Reshaping a minibinder against a bacterial DUF4911 protein

A phenylalanine stands out from a helix of the target, a bacterial DUF4911 domain-containing protein, with small side chains and two tyrosines nearby. A 76-residue minibinder meets this surface mainly through its second helix and third strand. Every structure and every effect on binding here is a computational prediction, not a measurement.

Target sequence: MMIGERKKQFLVDRCGIGFFKAVLESYEDVAIFSVIDGDRGLIELIYPSAFEDDVRGIMADMANYGITFREVSDVQ

Starting binder: RTEFERLVDATLSPEDRREAYLMLDYLSERGYTPSAEVVREGGENVLDLAFRRVNPDGTVREVPDTYPNVNVAALQ

Computed backbone of the complex, before any changes:
């Protein structure tokens, strides 16, 4: 499932994961959210390239709620 | 004070309470109605939160969230 999709991983403070998950789920079919390593706060987002701007906007808005993300370095 | 707020205030840790109120603020602005219920699962008390929106076609969008092992002493 790679064609036309974006797949990105982020570190986020664990106390922000629940809120961000709920925010993403409130938008119909914008992204698939996965917790890769809950103890580290490592999450993965998978979304159609057409929704890139929507996903970026949602993530940027999280800073207004004190939640920031650090993209995992490009090992993959 | 709504039932959602009553249960959140009475059962959740300060950090989880903050998260629940952030979800309430965010999702209420987007047409979601909150609900909360304490249920007993597997010998522990669980706070089940849900935010629901009815779409124009009559289907329901639901954003669930669950807090395990909540303290219910303040409800008694």
């Amino acid at each position: 499932m790679m064609i036309g999709e974006r797949k990105k991983q982020f570190l986020v403070d664990r106390c922000g994961i629940g809120f961000f998950k709920a925010v993403l789920e409130s938008y119909e079919d914008v992204a698939i959210f996965s917790v890769i390593d809950g103890d580290r706060g490592l999450i993965e987002l998978i979304y159609p390239s057409a929704f890139e701007d929507d996903v970026r906007g949602i993530m940027a808005d999280m800073a207004n709620y004190g939640i920031t993300f650090r993209e995992v370095s490009d090992v993959q | 004070r709504t039932e959602f707020e009553r249960l959140v205030d009475a059962t959740l840790s300060p950090e989880d309470r903050r998260e629940a109120y952030l979800m309430l603020d965010y999702l209420s602005e987007r047409g979601y109605t909150p609900s909360a219920e304490v249920v007993r699962e597997g010998g522990e008390n669980v706070l089940d939160l849900a935010f629901r929106r009815v779409n124009p076609d009559g289907t329901v969008r639901e954003v669930p969230d669950t807090y395990p092992n909540v303290n219910v002493a303040a409800l008694q």

That phenylalanine is target F19, initially contacted by binder E19, L22, M23 and Y26. Each mutant is built on and compared with the working design, the best so far. Swaps always name binder residues.

1. Variant Y26->L/N55->S behaves as a severely compromised binder in the prediction. Binder Y26 rests against target F19, V23, Y27 and Y65 and hydrogen-bonds to Y27, while binder N55 hydrogen-bonds to target E28. The mutant has no reliable placement, plausibly because both new side chains are smaller and leucine offers neither ring nor hydroxyl.

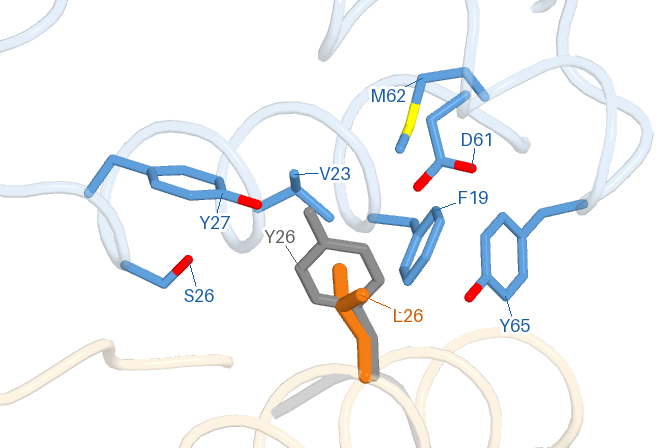
Y26->L overlaid on the earlier pose near target F19, V23, Y27 and Y65, with the old side chain gray, the new orange and target residues blue. Throughout, dashed lines are the polar contacts of just the one model drawn; the discussion ignores those that don't recur across predictions.

2. With L27->F/P64->A, predicted binding is better. Binder L27 only grazes target A22 and S26, whereas phenylalanine settles against both and V23, probably filling space above these small side chains. Binder position 64 still just brushes target E25. Despite some losses elsewhere, binder E29 and R30 gain hydrogen bonds to target Y65, and R30 forms a salt bridge with target D61. This becomes the working design.

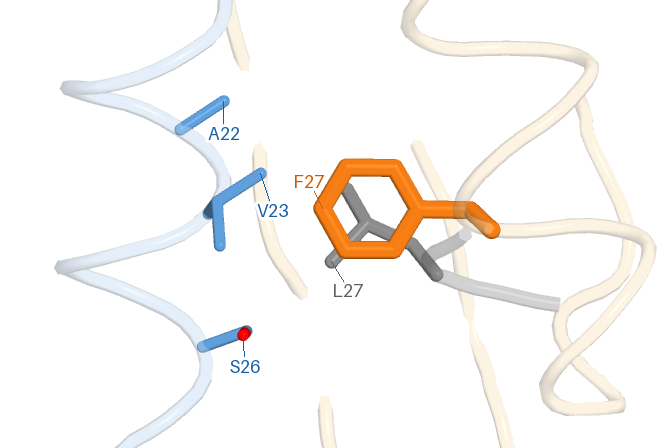
L27->F beside target A22, V23 and S26.

3. Our model suggests that L22->I/Y26->A greatly hinders recognition of the target. Both original residues touch target F19. Isoleucine branches closer to the backbone than leucine, alanine removes an entire ring, and no dependable pose emerges. The lost ring is the likelier cause, though it is not tested alone.

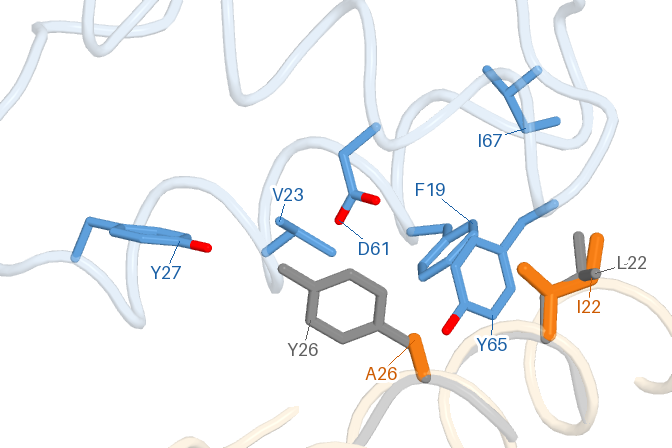
L22->I/Y26->A overlaid on the earlier pose near target F19, V23 and Y65.

4. Y26->W/R61->T yields a binder predicted to be tighter. Tryptophan gives up the hydrogen bond to target Y27 but keeps target F19, V23 and Y65 and adds D61 and M62. Threonine surrenders arginine's salt bridge with target E28 and backbone hydrogen bond to target S26, and binder R30 loses its salt bridge too. The broader ring may outweigh these polar losses. Both swaps are carried forward.

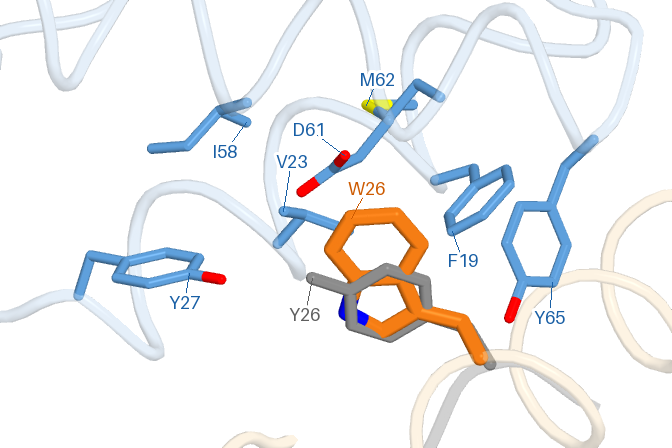
Y26->W among target F19, V23, D61, M62 and Y65.

5. Variant E15->D/E19->D is modelled as a weaker binder. Binder E19 hydrogen-bonds to the backbone of target G18 and F19. Aspartate, one carbon shorter, bonds to target G16 and G18 instead and no longer touches F19. Binder D15 gains contact with target C15, but binder F27 slips off target V23. Glutamate's reach may suit position 19 better.

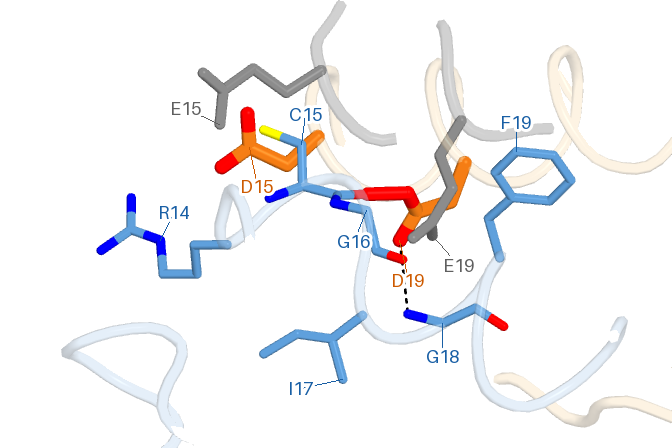
E15->D/E19->D near target C15, G16, G18 and F19.

6. Here's the deal with L22->R/E29->R: it is expected to bind worse. Binder R22 keeps target F19 and bonds to the backbone of target Y65, but abandons leucine's nonpolar contact with target I67. Binder E29 and R30 both lose their hydrogen bonds to target Y65, although binder D25 gains one. Added positive charge seems a poor fit here.

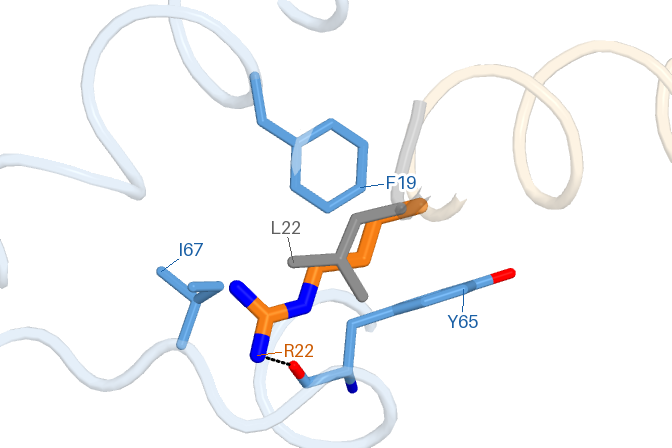
L22->R beside target F19, Y65 and I67.

7. Our model suggests that M23->Q/F27->K sharply impairs recognition. Binder M23 lies against target F19, and binder F27 covers target A22, V23 and S26. With an amide and a charged amine in their places, the binder cannot be docked convincingly. Burying polar groups on this largely nonpolar surface is probably costly.

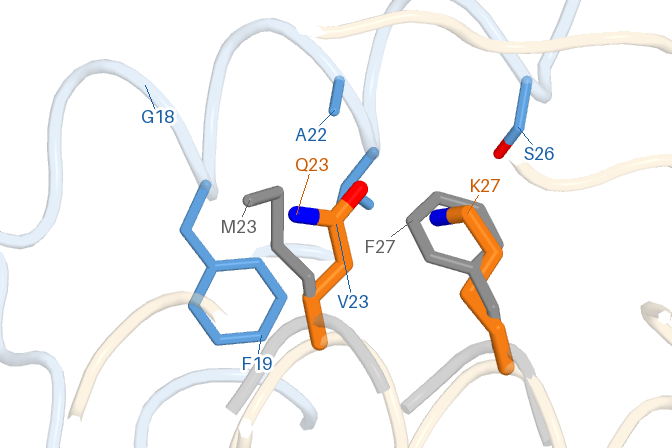
M23->Q/F27->K overlaid on the earlier pose near target F19, A22, V23 and S26.

8. Applied to the working design, W26->R/E29->A yields a far looser predicted binder. Arginine puts a flexible, charged chain where tryptophan lies among target F19, V23, M62 and Y65, and alanine cannot reproduce the hydrogen bond from binder E29 to target Y65. The pose becomes uncertain, as in both earlier mutants lacking a ring at binder position 26.

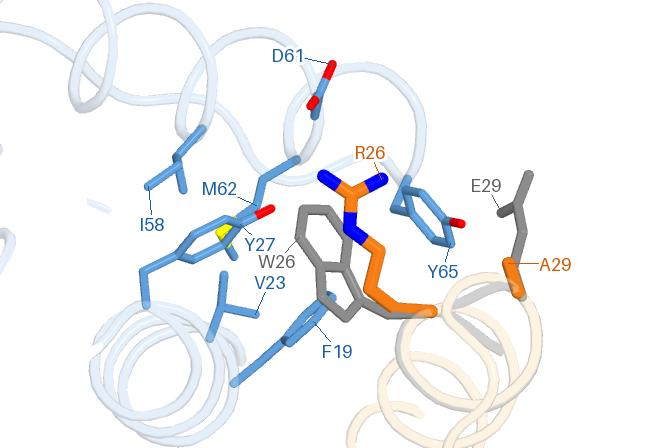
W26->R/E29->A overlaid on the earlier pose near target F19, M62 and Y65.

9. Variant W26->Y/F27->L, which restores two starting residues, behaves as a poorer binder in the model. Tyrosine regains the hydrogen bond to target Y27 but loses target D61, and leucine again only skims target A22 and S26. Binder E29 also stops bonding to target Y65. This supports a role for the larger rings without separating their contributions.

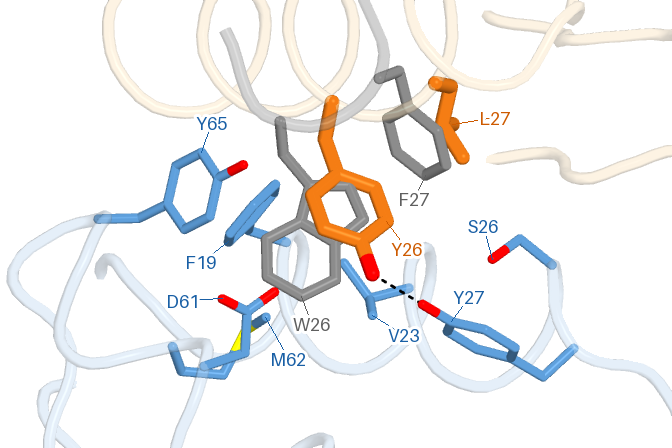
W26->Y/F27->L near target F19, V23, S26 and Y27.

10. With E29->D/D65->N, predicted binding stays about the same. Aspartate preserves the hydrogen bond to target Y65, so the shorter acid apparently suffices. Binder N65 sits closer against target G18, while binder F27 loses touch with target S26. The working design is unchanged.

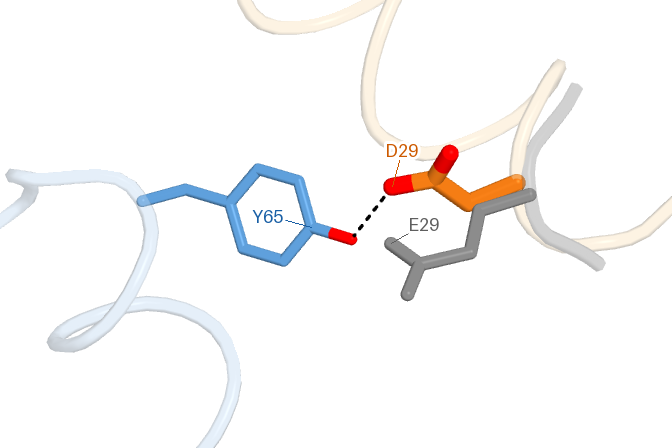
E29->D beside target Y65.

11. Our model suggests that E19->D/W26->Y hinders recognition. Binder D19 holds only target G18, losing C15 and F19. Binder Y26 again exchanges contact with target D61 for a hydrogen bond to target Y27. Each swap has now appeared in two weaker mutants, but never alone.

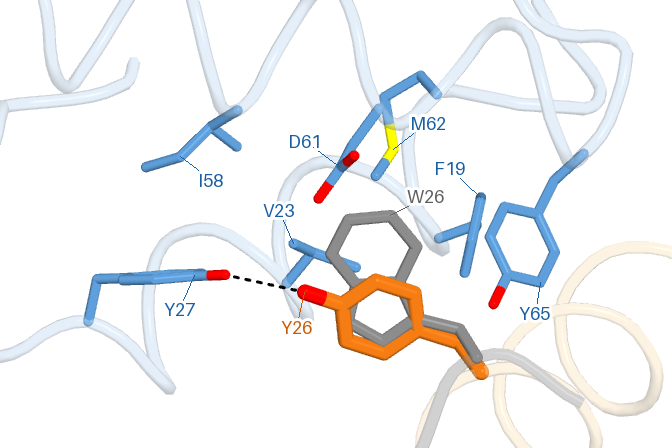
W26->Y among target F19, Y27, D61 and Y65.

12. V63->F/D65->Y produces a much looser computed binder. On the third strand, binder V63 fits against target A22, E25 and S26, while binder D65 is only just in reach of target G18. The mutant finds no trustworthy pose, perhaps because two large rings crowd a strand already close to the target helix.

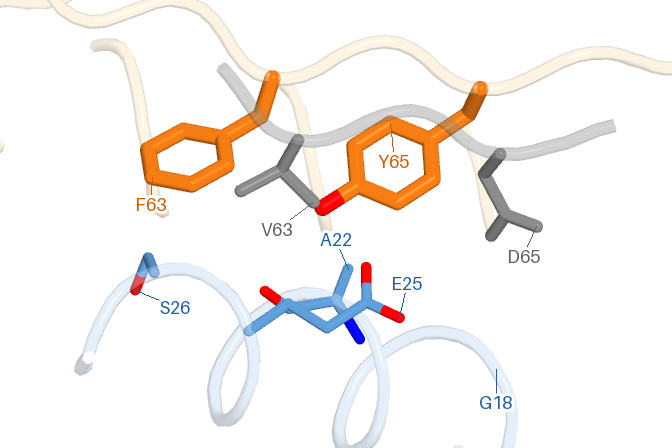
V63->F/D65->Y near target G18, A22, E25 and S26.

13. Variant M23->F/R30->Y is predicted to be a badly compromised binder. Flexible binder M23 contacts target F19, and binder R30 hydrogen-bonds to target Y65. With rings at both positions, the model cannot settle on a complex. Phenylalanine may be too rigid for methionine's slot, or tyrosine may be unable to stand in for arginine.

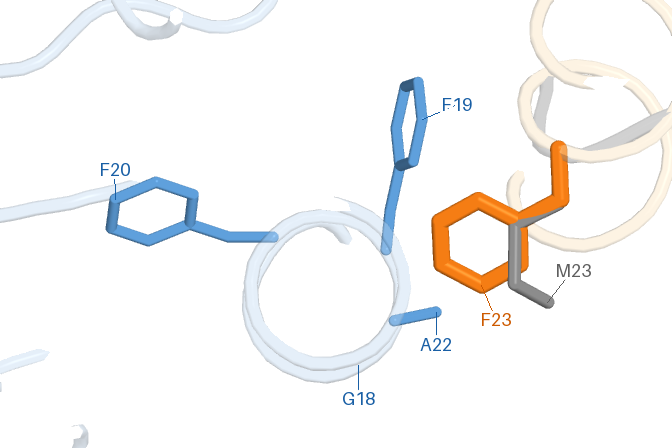
M23->F overlaid on the earlier pose near target G18, F19 and A22.

14. As for E15->D/S28->R/E29->D, it is expected to bind about as well as the working design. Binder D15 only brushes target C15, position 28 makes no lasting contact before or after, and binder D29 keeps the bond to target Y65. The interface hardly changes, and the swaps are not kept.

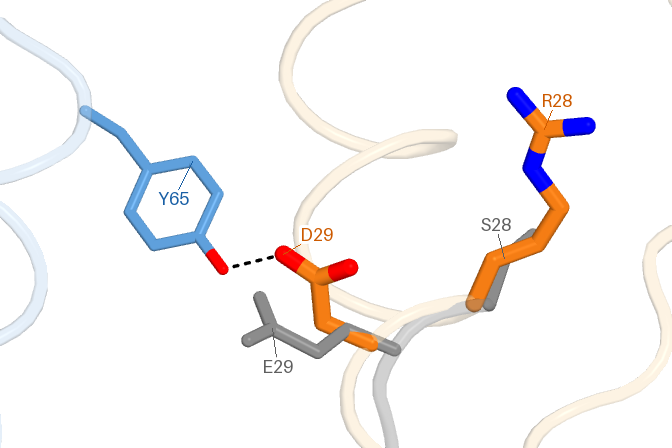
S28->R/E29->D shown with target Y65.

15. Our model suggests that R18->W/D25->S/R30->W strongly hinders recognition. Binder W18 gains packing against target C15 and I67, but S25 and W30 both lose their predecessors' contacts with target Y65. Binder W26 also loses target D61 and M62, and binder F27 loses target V23. A gain at the edge appears to come at the center's expense.

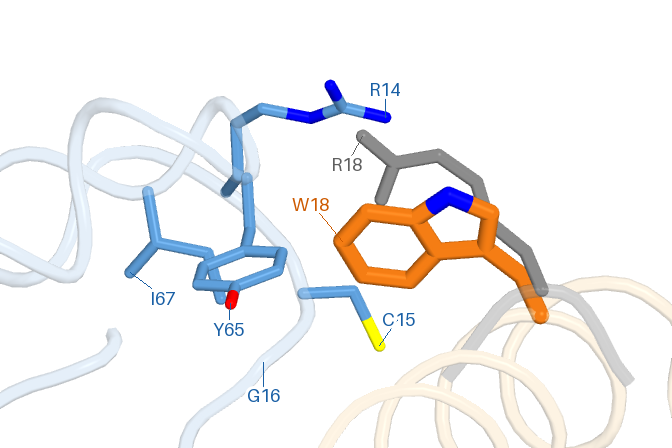
R18->W near target C15 and I67.

16. R18->L/D25->A/E29->D yields a tighter predicted binder. Leucine nestles against target C15, which arginine hardly reached. Alanine keeps contact with target Y65 without a charge, and binder D29 both hydrogen-bonds to that tyrosine and rests against it. Binder E15 gains a salt bridge with target R14, though binder E19 and F27 shed some contacts. Since mutants 10 and 14 carry E29->D without benefit, the two nonpolar swaps are the likelier contributors. All three are kept.

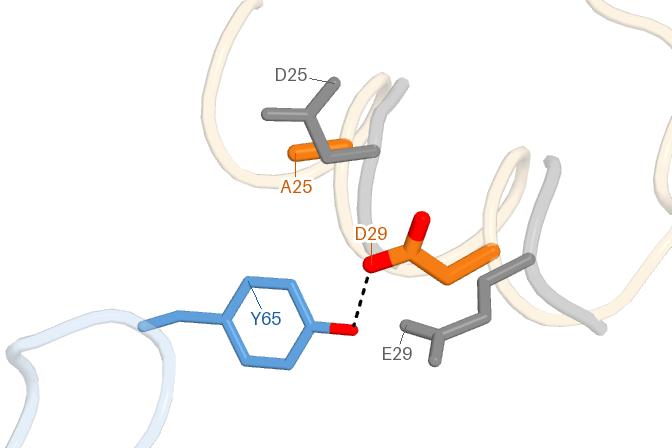
D25->A/E29->D beside target Y65.

Mutant 16 is the best design overall, with a confidently modelled interface and far better predicted binding than the start. It carries R18->L/D25->A/Y26->W/L27->F/E29->D/R61->T/P64->A.

Final binder: RTEFERLVDATLSPEDRLEAYLMLAWFSDRGYTPSAEVVREGGENVLDLAFRRVNPDGTVTEVADTYPNVNVAALQ

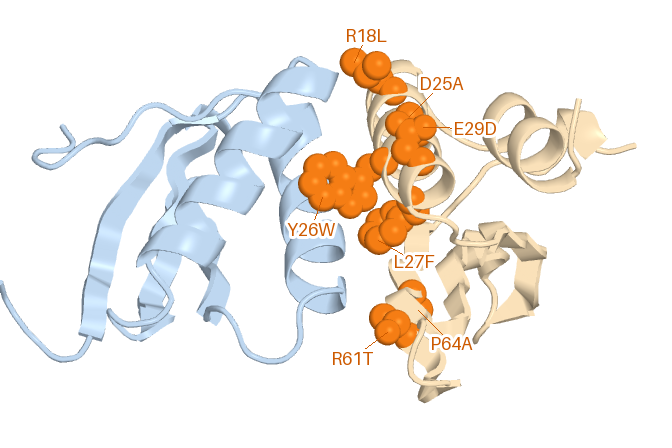
The final complex, with the target pale blue, the binder pale orange and side chains that differ from the start as orange spheres.

So what does this target want? Swaps always come in groups, so individual preferences are inferred. The predictions favor a nonpolar center: tryptophan at binder position 26 among target F19, V23, M62 and Y65, phenylalanine at 27 over target A22 and S26, and leucine at 22 and methionine at 23 against target F19.

Around that center, they favor leucine at binder position 18 against target C15, glutamate at 19 bonding to the target backbone, and compact valine at 63. Target Y65 is well served by alanine at binder position 25, either acid at 29 and arginine at 30. The predictions argue against losing the ring at binder position 26, placing polar or charged side chains at 22, 23 or 27, and introducing bulky rings at 23, 30, 63 or 65.